Researcher: The residue that stands out at this site is a tryptophan on a helix, with a glutamate, a lysine and a leucine close by in sequence. The target is a DUF4170 domain-containing protein from Acetobacteraceae, and the binder is a nanobody.
Target sequence: MNDPLASREIWVVWGGIFRDTSFTDLEAGTEELHGPFHSLADAEKVWLERMRRMVDIASHRLFVLRAVPAAGNTP
Starting nanobody: QVQLQESGGGLVQPGGSLRLSCAASGSISSISIMGWYRQAPGKQRELVAAILSDGSTLYADSVKGRFTISRDNAKNTVYLQMNSLKPEDTAVYYCTAVDTRRGLRYWGQGTQVTVSS

Modelled complex:
Amino acid sequence: MNDPLASREIWVVWGGIFRDTSFTDLEAGTEELHGPFHSLADAEKVWLERMRRMVDIASHRLFVLRAVPAAGNTP
Amino acid sequence: QVQLQESGGGLVQPGGSLRLSCAASGSISSISIMGWYRQAPGKQRELVAAILSDGSTLYADSVKGRFTISRDNAKNTVYLQMNSLKPEDTAVYYCTAVDTRRGLRYWGQGTQVTVSS
Repeated sequence: MNDPLASREIWVVWGGIFRDTSFTDLEAGTEELHGPFHSLADAEKVWLERMRRMVDIASHRLFVLRAVPAAGNTP
Repeated sequence: QVQLQESGGGLVQPGGSLRLSCAASGSISSISIMGWYRQAPGKQRELVAAILSDGSTLYADSVKGRFTISRDNAKNTVYLQMNSLKPEDTAVYYCTAVDTRRGLRYWGQGTQVTVSS
């Protein structure tokens, strides 16, 4: 593997307020994206800072996600 | 599922100390953050302390210097040492564990801490 980007960790924090607790439709204007981060711990720190003020909002959900290059055949 | 069992709450005089414990069991391999929140009557639940997957710690400003979070990885247990307790620390303290990749949060049932003379 000679792709230098394959070895770089890229993490994001993504989510927002969803229309219900099925977490399929975001409420307009509430989507947030933070990053990129290059370690899991950096993404976790941001996740925690964002969630500390919204812990009691059941429809609010944030995810720590690792980004990878598109694979072409991956659904 | 993850199960969280808190212990160590109780009644203490101002200036006193308590140590809270939270043992995690079940499907714990996916848990990335553990920590403590508290909720006083009529107030929103607030973060008190957290320990991240790399072992780093975060504290609310109101408890910094008085409270210490730590983890025993062999026992899958997180501790909150609470020193110099004040009446304002009176709350139900909740252990939490988080799988940030799946957006799943687990809560304990809570343990009452009461600081009163």

Modeller: That tryptophan is the target's W47, near E44, K45 and L48. The target's strand residues R61 to V64 also belong to the site. Numbers run sequentially along each chain as shown. Everything here, structures and outcomes alike, is computed: none of these nanobodies has been made or tested, and every binding effect is a prediction. For the starting design, the model doesn't settle on a placement, so it offers no contacts to reason from.

Researcher: Take CDR3, the third binding loop, first. What does V98→H/G103→M do, swapping a small greasy residue for an imidazole and a glycine for a long, flexible side chain?

Modeller: This variant is predicted to bind worse, so the starting design remains the current lead. Neither version has a trustworthy placement, so the contacts can't say why or which mutation matters more.

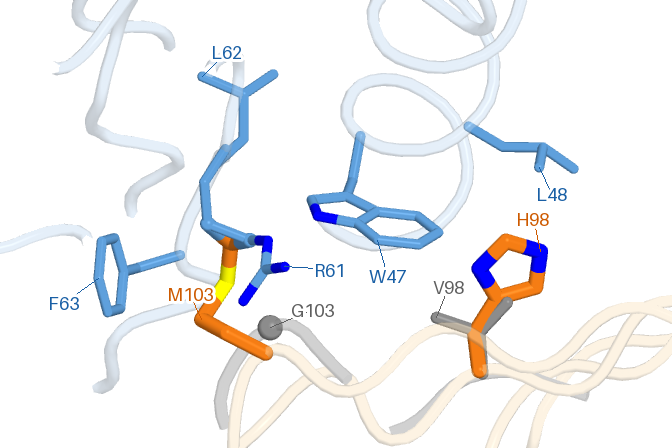
G103→M and V98→H in close-up, old side chains gray and new ones orange, with the target's W47, L48, R61, L62 and F63 in blue. Throughout, dashed lines are the polar contacts of just the one model drawn; some don't hold up in repeat predictions, and the text doesn't count them.

Researcher: And S53→H/T100→N? One position is in CDR2, the other in CDR3, and both begin with a small hydroxyl side chain.

Modeller: The pair is predicted to weaken binding, and the starting design stays in front. Again there is no reliable placement before or after, so the cause stays open.

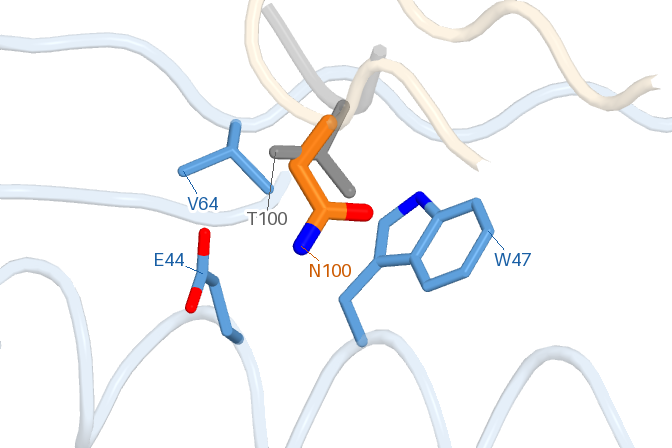
T100→N in close-up, with the target's E44, W47 and V64.

Researcher: Next is S32→N/L58→E, which puts an amide in CDR1 and replaces a greasy CDR2 residue with an acid.

Modeller: Binding is predicted to be much stronger, and this variant becomes the current lead. The model now settles on a placement in which the binder's N32 hydrogen-bonds to the target's E44 and its E58 packs against the target's L48. A polar asparagine plausibly suits the charged glutamate, but the mutations arrive together and the gain can't be divided between them.

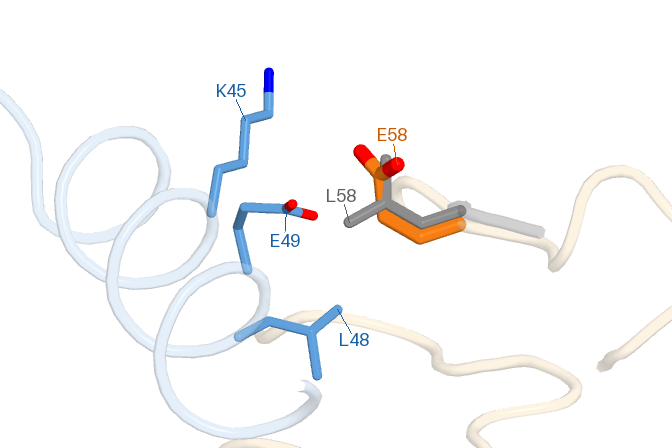
L58→E in close-up, with the target's K45, L48 and E49.

Researcher: With a placement to work from, what about L52→I/E58→W in CDR2? One mutation only reshapes a greasy side chain, while the other trades the new acid for a large aromatic.

Modeller: Both are predicted to be tolerated together, with binding about the same, and the current lead is kept. L52 packs on the target's K45; I52 reaches A41, E44 and K45. W58 keeps the contact with L48 and adds R52. The extra contact brings no predicted gain.

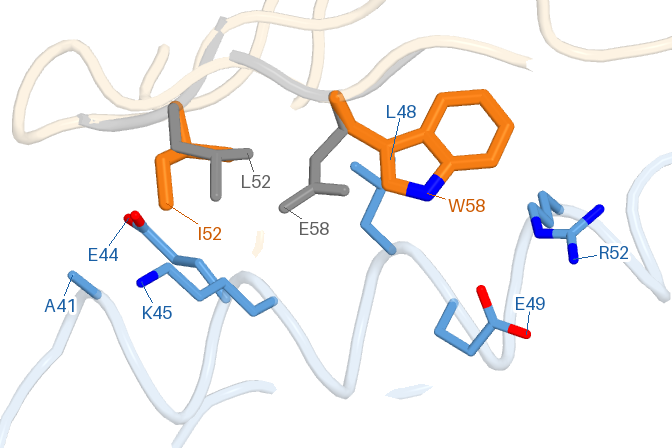
L52→I and E58→W in close-up, with the target's A41, E44, K45, L48, E49 and R52.

Researcher: Consider S53→P/L104→R, a rigid residue in CDR2 and a positive charge in CDR3.

Modeller: That combination is predicted to be severely damaging, so the current lead stands. Before the change, S53 hydrogen-bonds to the target's E44 through both backbone and side chain, and L104 only grazes R61. Afterwards the placement is lost. Arginine facing the target's arginine may contribute through like charges, though the two mutations aren't separated.

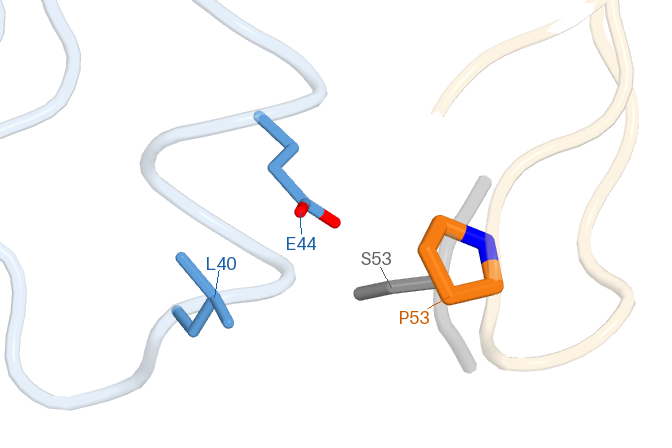
S53→P in close-up, with the target's L40 and E44.

Researcher: How does T100→W/R102→Y fare, with two aromatics entering CDR3?

Modeller: It is predicted to bind much worse and isn't carried forward. T100 packs on the target's W47 and V64 and shares a backbone-to-backbone hydrogen bond with V64; R102 merely brushes F63. The variant has no dependable placement. Tryptophan's bulk at position 100 is a possible reason, but R102→Y changes at the same time.

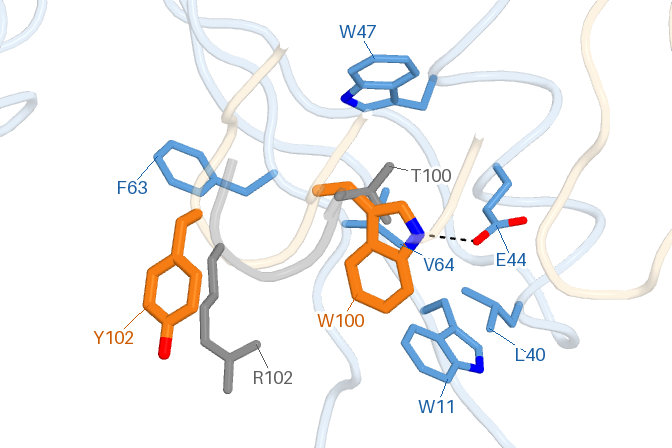
T100→W and R102→Y in close-up, with the target's W11, L40, E44, W47, F63 and V64.

Researcher: T100→V/R101→F keeps position 100 small but makes it greasy, and puts a phenylalanine where an arginine was.

Modeller: This one is predicted to bind better, and it replaces the current lead. V100 keeps the packing on the target's W47 and V64 and the backbone hydrogen bond to V64. R101 had only light contact with its surroundings, whereas F101 packs on W11, L40 and V64. An aromatic ring probably suits that greasy patch better than a charge does, although the pair was changed together.

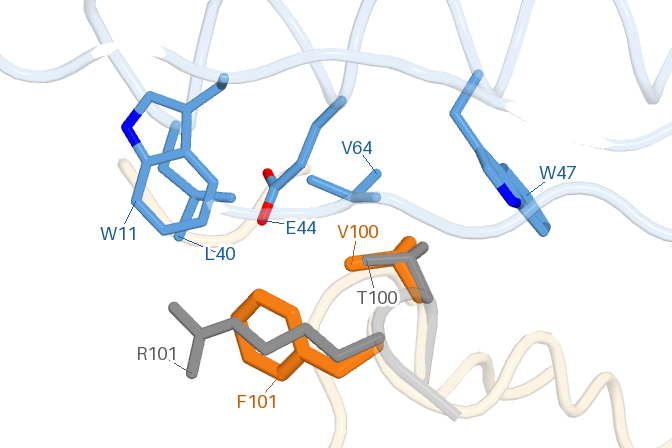
T100→V and R101→F in close-up, with the target's W11, L40, E44, W47 and V64.

Researcher: V98→S/R105→T moves the other way, making one CDR3 position more polar and removing a charge from another. What happens?

Modeller: Binding is predicted to strengthen, and this variant becomes the current lead. S98 still packs on the target's W47, as V98 did. R105 lightly touched W47, M51 and V55; T105 lightly touches W47 alone. Elsewhere, the binder's L52 gains packing on E44 and L104 on R61. These modest shifts don't clearly explain the improvement.

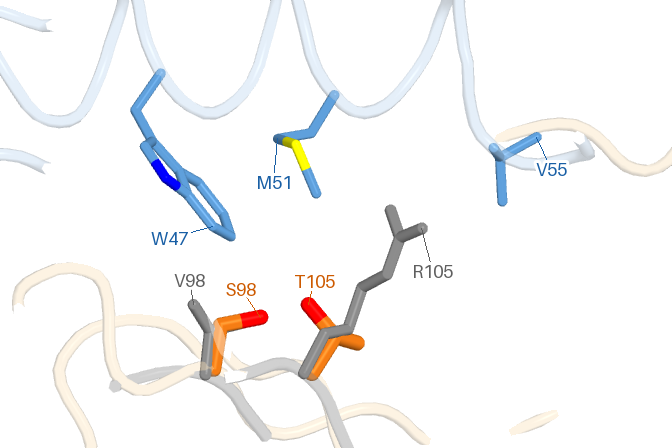
R105→T and V98→S in close-up, with the target's W47, M51 and V55.

Researcher: What about D99→R/L104→I, a charge reversal beside a subtle change of greasy shape, both in CDR3?

Modeller: Little changes in predicted binding, and the current lead is retained. Position 99 has no steady target contact with either residue, which fits its tolerance of a reversed charge. I104 only skims the target's R61, where L104 packs, and R102 loses its backbone hydrogen bond to R61. N32, meanwhile, regains its hydrogen bond to E44.

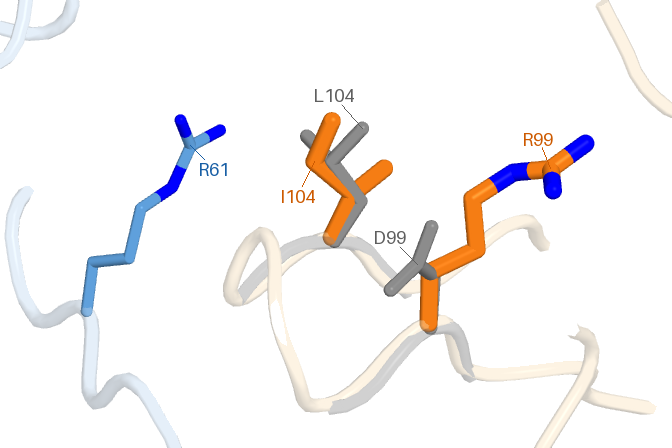
L104→I and D99→R in close-up, with the target's R61.

Researcher: Then L52→V/G103→H, trimming a CDR2 side chain and giving the CDR3 glycine an imidazole.

Modeller: The variant is predicted to bind worse, so the current lead doesn't change. V52 keeps L52's packing on the target's E44 and K45. G103 makes a backbone hydrogen bond to R61; H103 instead packs on W47, R61, L62 and F63 and hydrogen-bonds to the backbone of H60 and L62. But L104 leaves R61 and Y37 leaves R52. The larger side chain may displace its neighbours, at a cost that its own contacts don't repay.

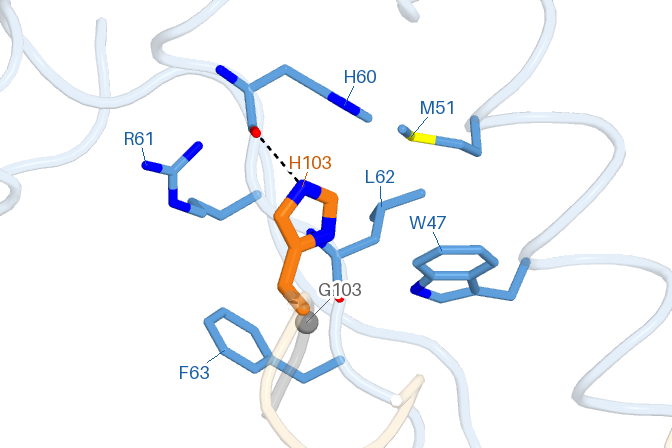
G103→H in close-up, with the target's W47, M51, H60, R61, L62 and F63.

Researcher: The target offers an acid at E44 and a base at R61. S53→R/G103→E places an opposite charge near each. Does that pay?

Modeller: No: binding is predicted to be much weaker, and the current lead holds. E103 does form a salt bridge with the target's R61 and packs on L62 and F63. R53, however, makes no steady contact, so S53's hydrogen bonds to E44 disappear. D54 also leaves A41, and L104 leaves R61. Matching charges may be outweighed by these losses, but the pair hides each mutation's share.

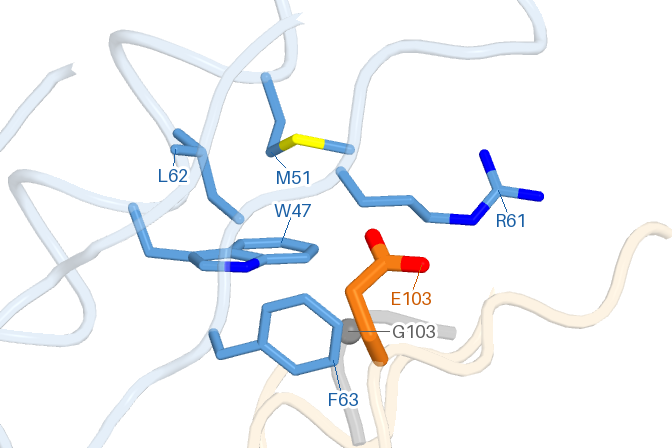
G103→E in close-up, with the target's W47, M51, R61, L62 and F63.

Researcher: V100→T/T105→L restores the hydroxyl at position 100 and adds a greasy side chain at 105.

Modeller: That is predicted to weaken binding, and the current lead is unchanged. T100 makes the same listed contacts as V100: packing on the target's W47 and V64, plus the backbone hydrogen bond to V64. L105 loses T105's light touch on W47. Valine's greasier side chain may suit W47 and V64 better than threonine's, but T105→L could equally be responsible.

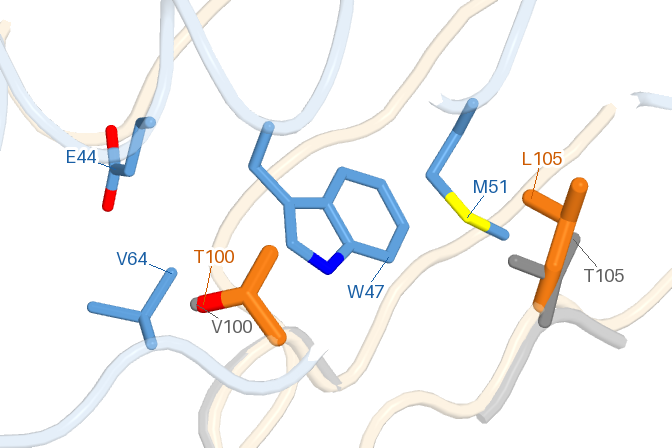
V100→T and T105→L in close-up, with the target's E44, W47, M51 and V64.

Researcher: Back to CDR2 with S53→I/L104→I. Serine's hydroxyl goes, and the leucine changes shape again.

Modeller: The two are predicted to be tolerated, leaving binding about level and the current lead in place. I53 only grazes the target's E44, without either of S53's hydrogen bonds. I33 also comes off E44, D54 off A41 and I104 mostly off R61, while N32 gains a hydrogen bond to E44. That so many losses cost so little isn't explained by the contacts.

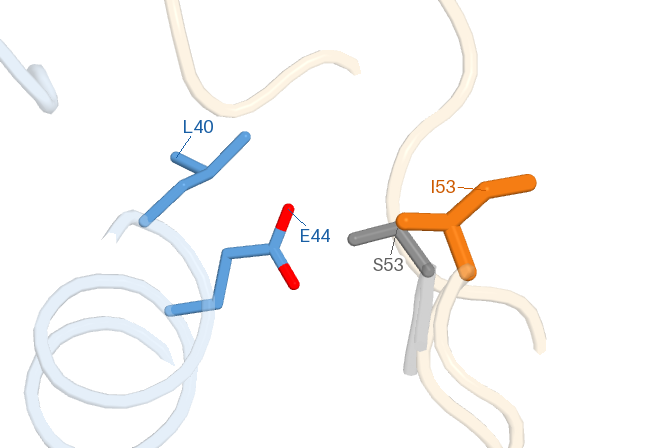
S53→I in close-up, with the target's L40 and E44.

Researcher: R102→L/G103→I makes two neighbouring CDR3 positions greasy. How does it compare?

Modeller: Much worse, by prediction, and the current lead survives. R102 loses its backbone hydrogen bond to the target's R61. I103 keeps the one made by G103 and packs on R61 and F63. Yet V100 loses its backbone hydrogen bond to V64, F101 its packing on V64, and L104 its packing on R61. Added bulk at the glycine may disturb the loop.

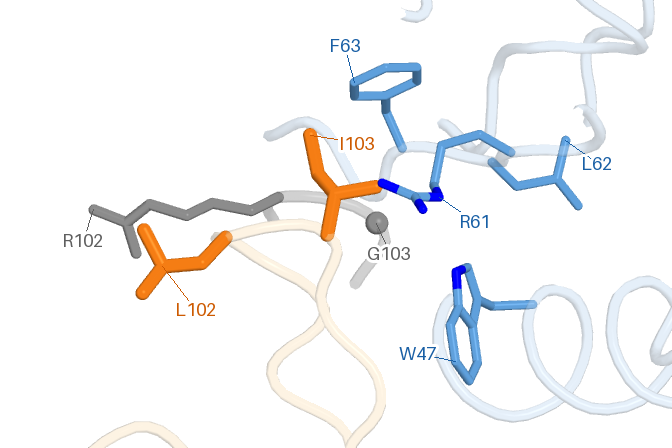
G103→I and R102→L in close-up, with the target's W47, R61, L62 and F63.

Researcher: N32→W/S98→L enlarges one position in CDR1 and one in CDR3, and makes both less polar.

Modeller: The effect is predicted to be strongly damaging; the current lead remains. N32 lightly touches the target's L40 and E44, while W32 has no steady contact. L98 still packs on W47, as S98 does. Both sites may favor smaller, more polar side chains, though this pair can't show which change hurts.

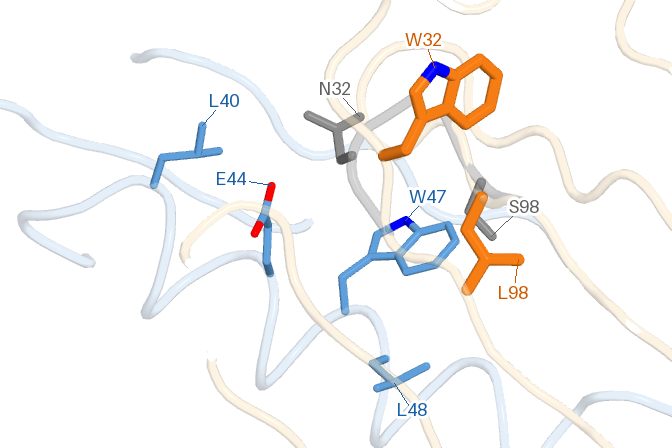
S98→L and N32→W in close-up, with the target's L40, E44, W47 and L48.

Researcher: Is there room for V100→I/G103→F, one extra carbon at 100 and a full ring at 103?

Modeller: Apparently not: this variant is predicted to bind much worse, and the current lead stays. I100 packs on the target's E44, W47 and V64 but loses the backbone hydrogen bond to V64. F103 retains G103's backbone hydrogen bond to R61 and packs on R61 and F63, while L104 loses its packing there. Excess size is a plausible cause, at either position or both.

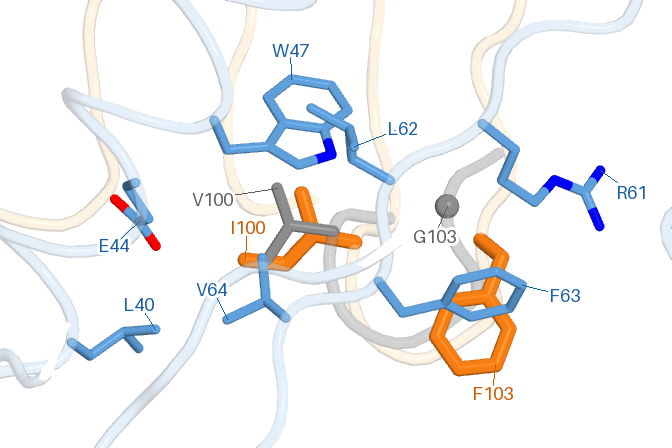
V100→I and G103→F in close-up, with the target's L40, E44, W47, R61, L62, F63 and V64.

Researcher: What does I28→T/L104→I do, with a polar swap in CDR1?

Modeller: Predicted binding barely moves, so the current lead is kept. Neither I28 nor T28 has a steady contact with the target. I104 again only brushes R61, and R102's backbone hydrogen bond to R61 is lost, with no clear penalty.

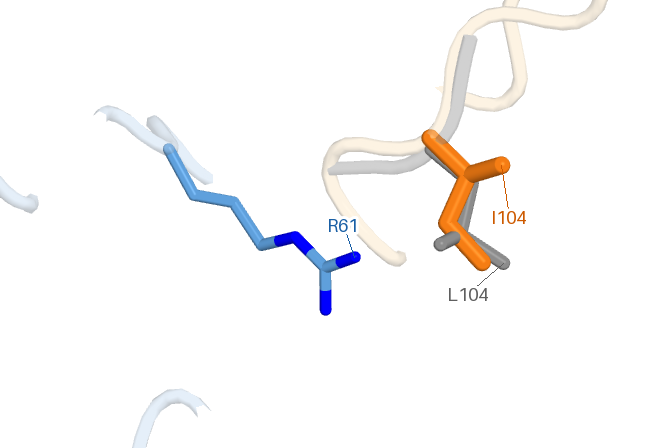
L104→I in close-up, with the target's R61.

Researcher: I33→H/R102→E brings an imidazole towards the target's helix and an acid towards its R61.

Modeller: It is predicted to bind worse and isn't adopted. I33 packs on the target's E44 and W47; H33 keeps both, adds L48 and hydrogen-bonds to E44. E102 only grazes R61 and F63, without R102's backbone hydrogen bond to R61, and D54 leaves A41. The contacts don't settle the cause, since the other losses also occur in variants that hold level.

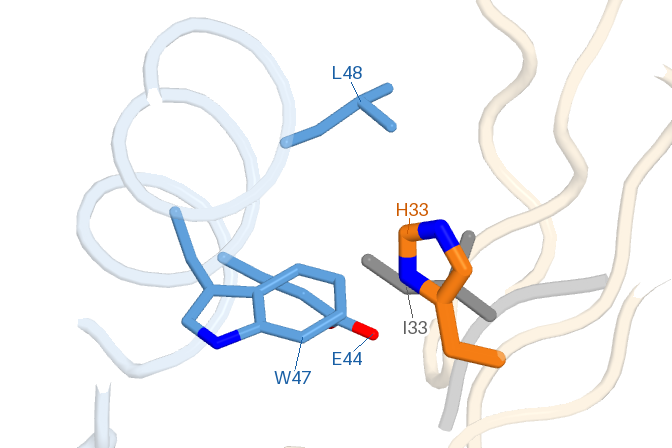
I33→H in close-up, with the target's E44, W47 and L48.

Researcher: And D54→N/L104→I, which removes a negative charge from CDR2?

Modeller: This pair is predicted to be neutral, and the current lead stands. N54 packs on the target's A41 just as D54 does. E58 gains a salt bridge with K45, while L52 loses its packing on E44 and I104 has only slight contact with R61.

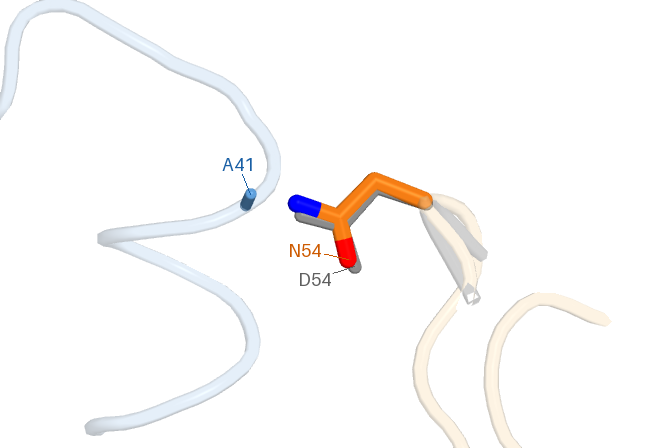
D54→N in close-up, with the target's A41.

Researcher: Which design is best overall, then?

Modeller: The one carrying S32→N, L58→E, T100→V, R101→F, V98→S and R105→T. It is predicted to bind much better than the starting nanobody, with a confidently modelled interface.
Final sequence: QVQLQESGGGLVQPGGSLRLSCAASGSISSINIMGWYRQAPGKQRELVAAILSDGSTEYADSVKGRFTISRDNAKNTVYLQMNSLKPEDTAVYYCTASDVFRGLTYWGQGTQVTVSS

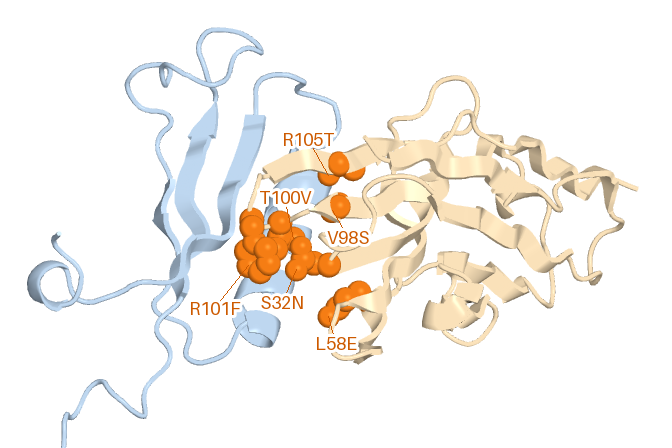
The whole final complex, target pale blue and binder pale orange, with the side chains that differ from the start shown as orange spheres.

Researcher: So what does this target want from a binder?

Modeller: Around the target's W47 and V64, the predictions favor a small, greasy residue at binder position 100: valine is kept, while asparagine, threonine, tryptophan and isoleucine all appear in losing pairs. Beside it, phenylalanine at 101 suits the patch of W11, L40 and V64. Serine at 98 fits against W47; histidine and leucine there belong to weaker variants.

Near E44, asparagine at 32 arrives with the largest gain, and tryptophan there with a large loss. S53 hydrogen-bonds to E44, yet isoleucine is tolerated, so those bonds don't look essential. Position 58 accepts glutamate or tryptophan against L48.

At R61, keep glycine at 103: methionine, histidine, glutamate, isoleucine and phenylalanine all come with weaker predicted binding, even when they add contacts. Leucine or isoleucine serves at 104, while arginine appears in a badly losing pair. Arginine at 102 is the safer choice, since tyrosine, leucine and glutamate all accompany losses. The framework residues Y37, R45, L47 and W107 also pack on the target's helix end and the loop after it, but they were never varied.

The main things to avoid are bulk at 100 and 103, and judging a mutation by the contacts it adds. Most of these lessons come from paired mutations, so they are leanings rather than rules.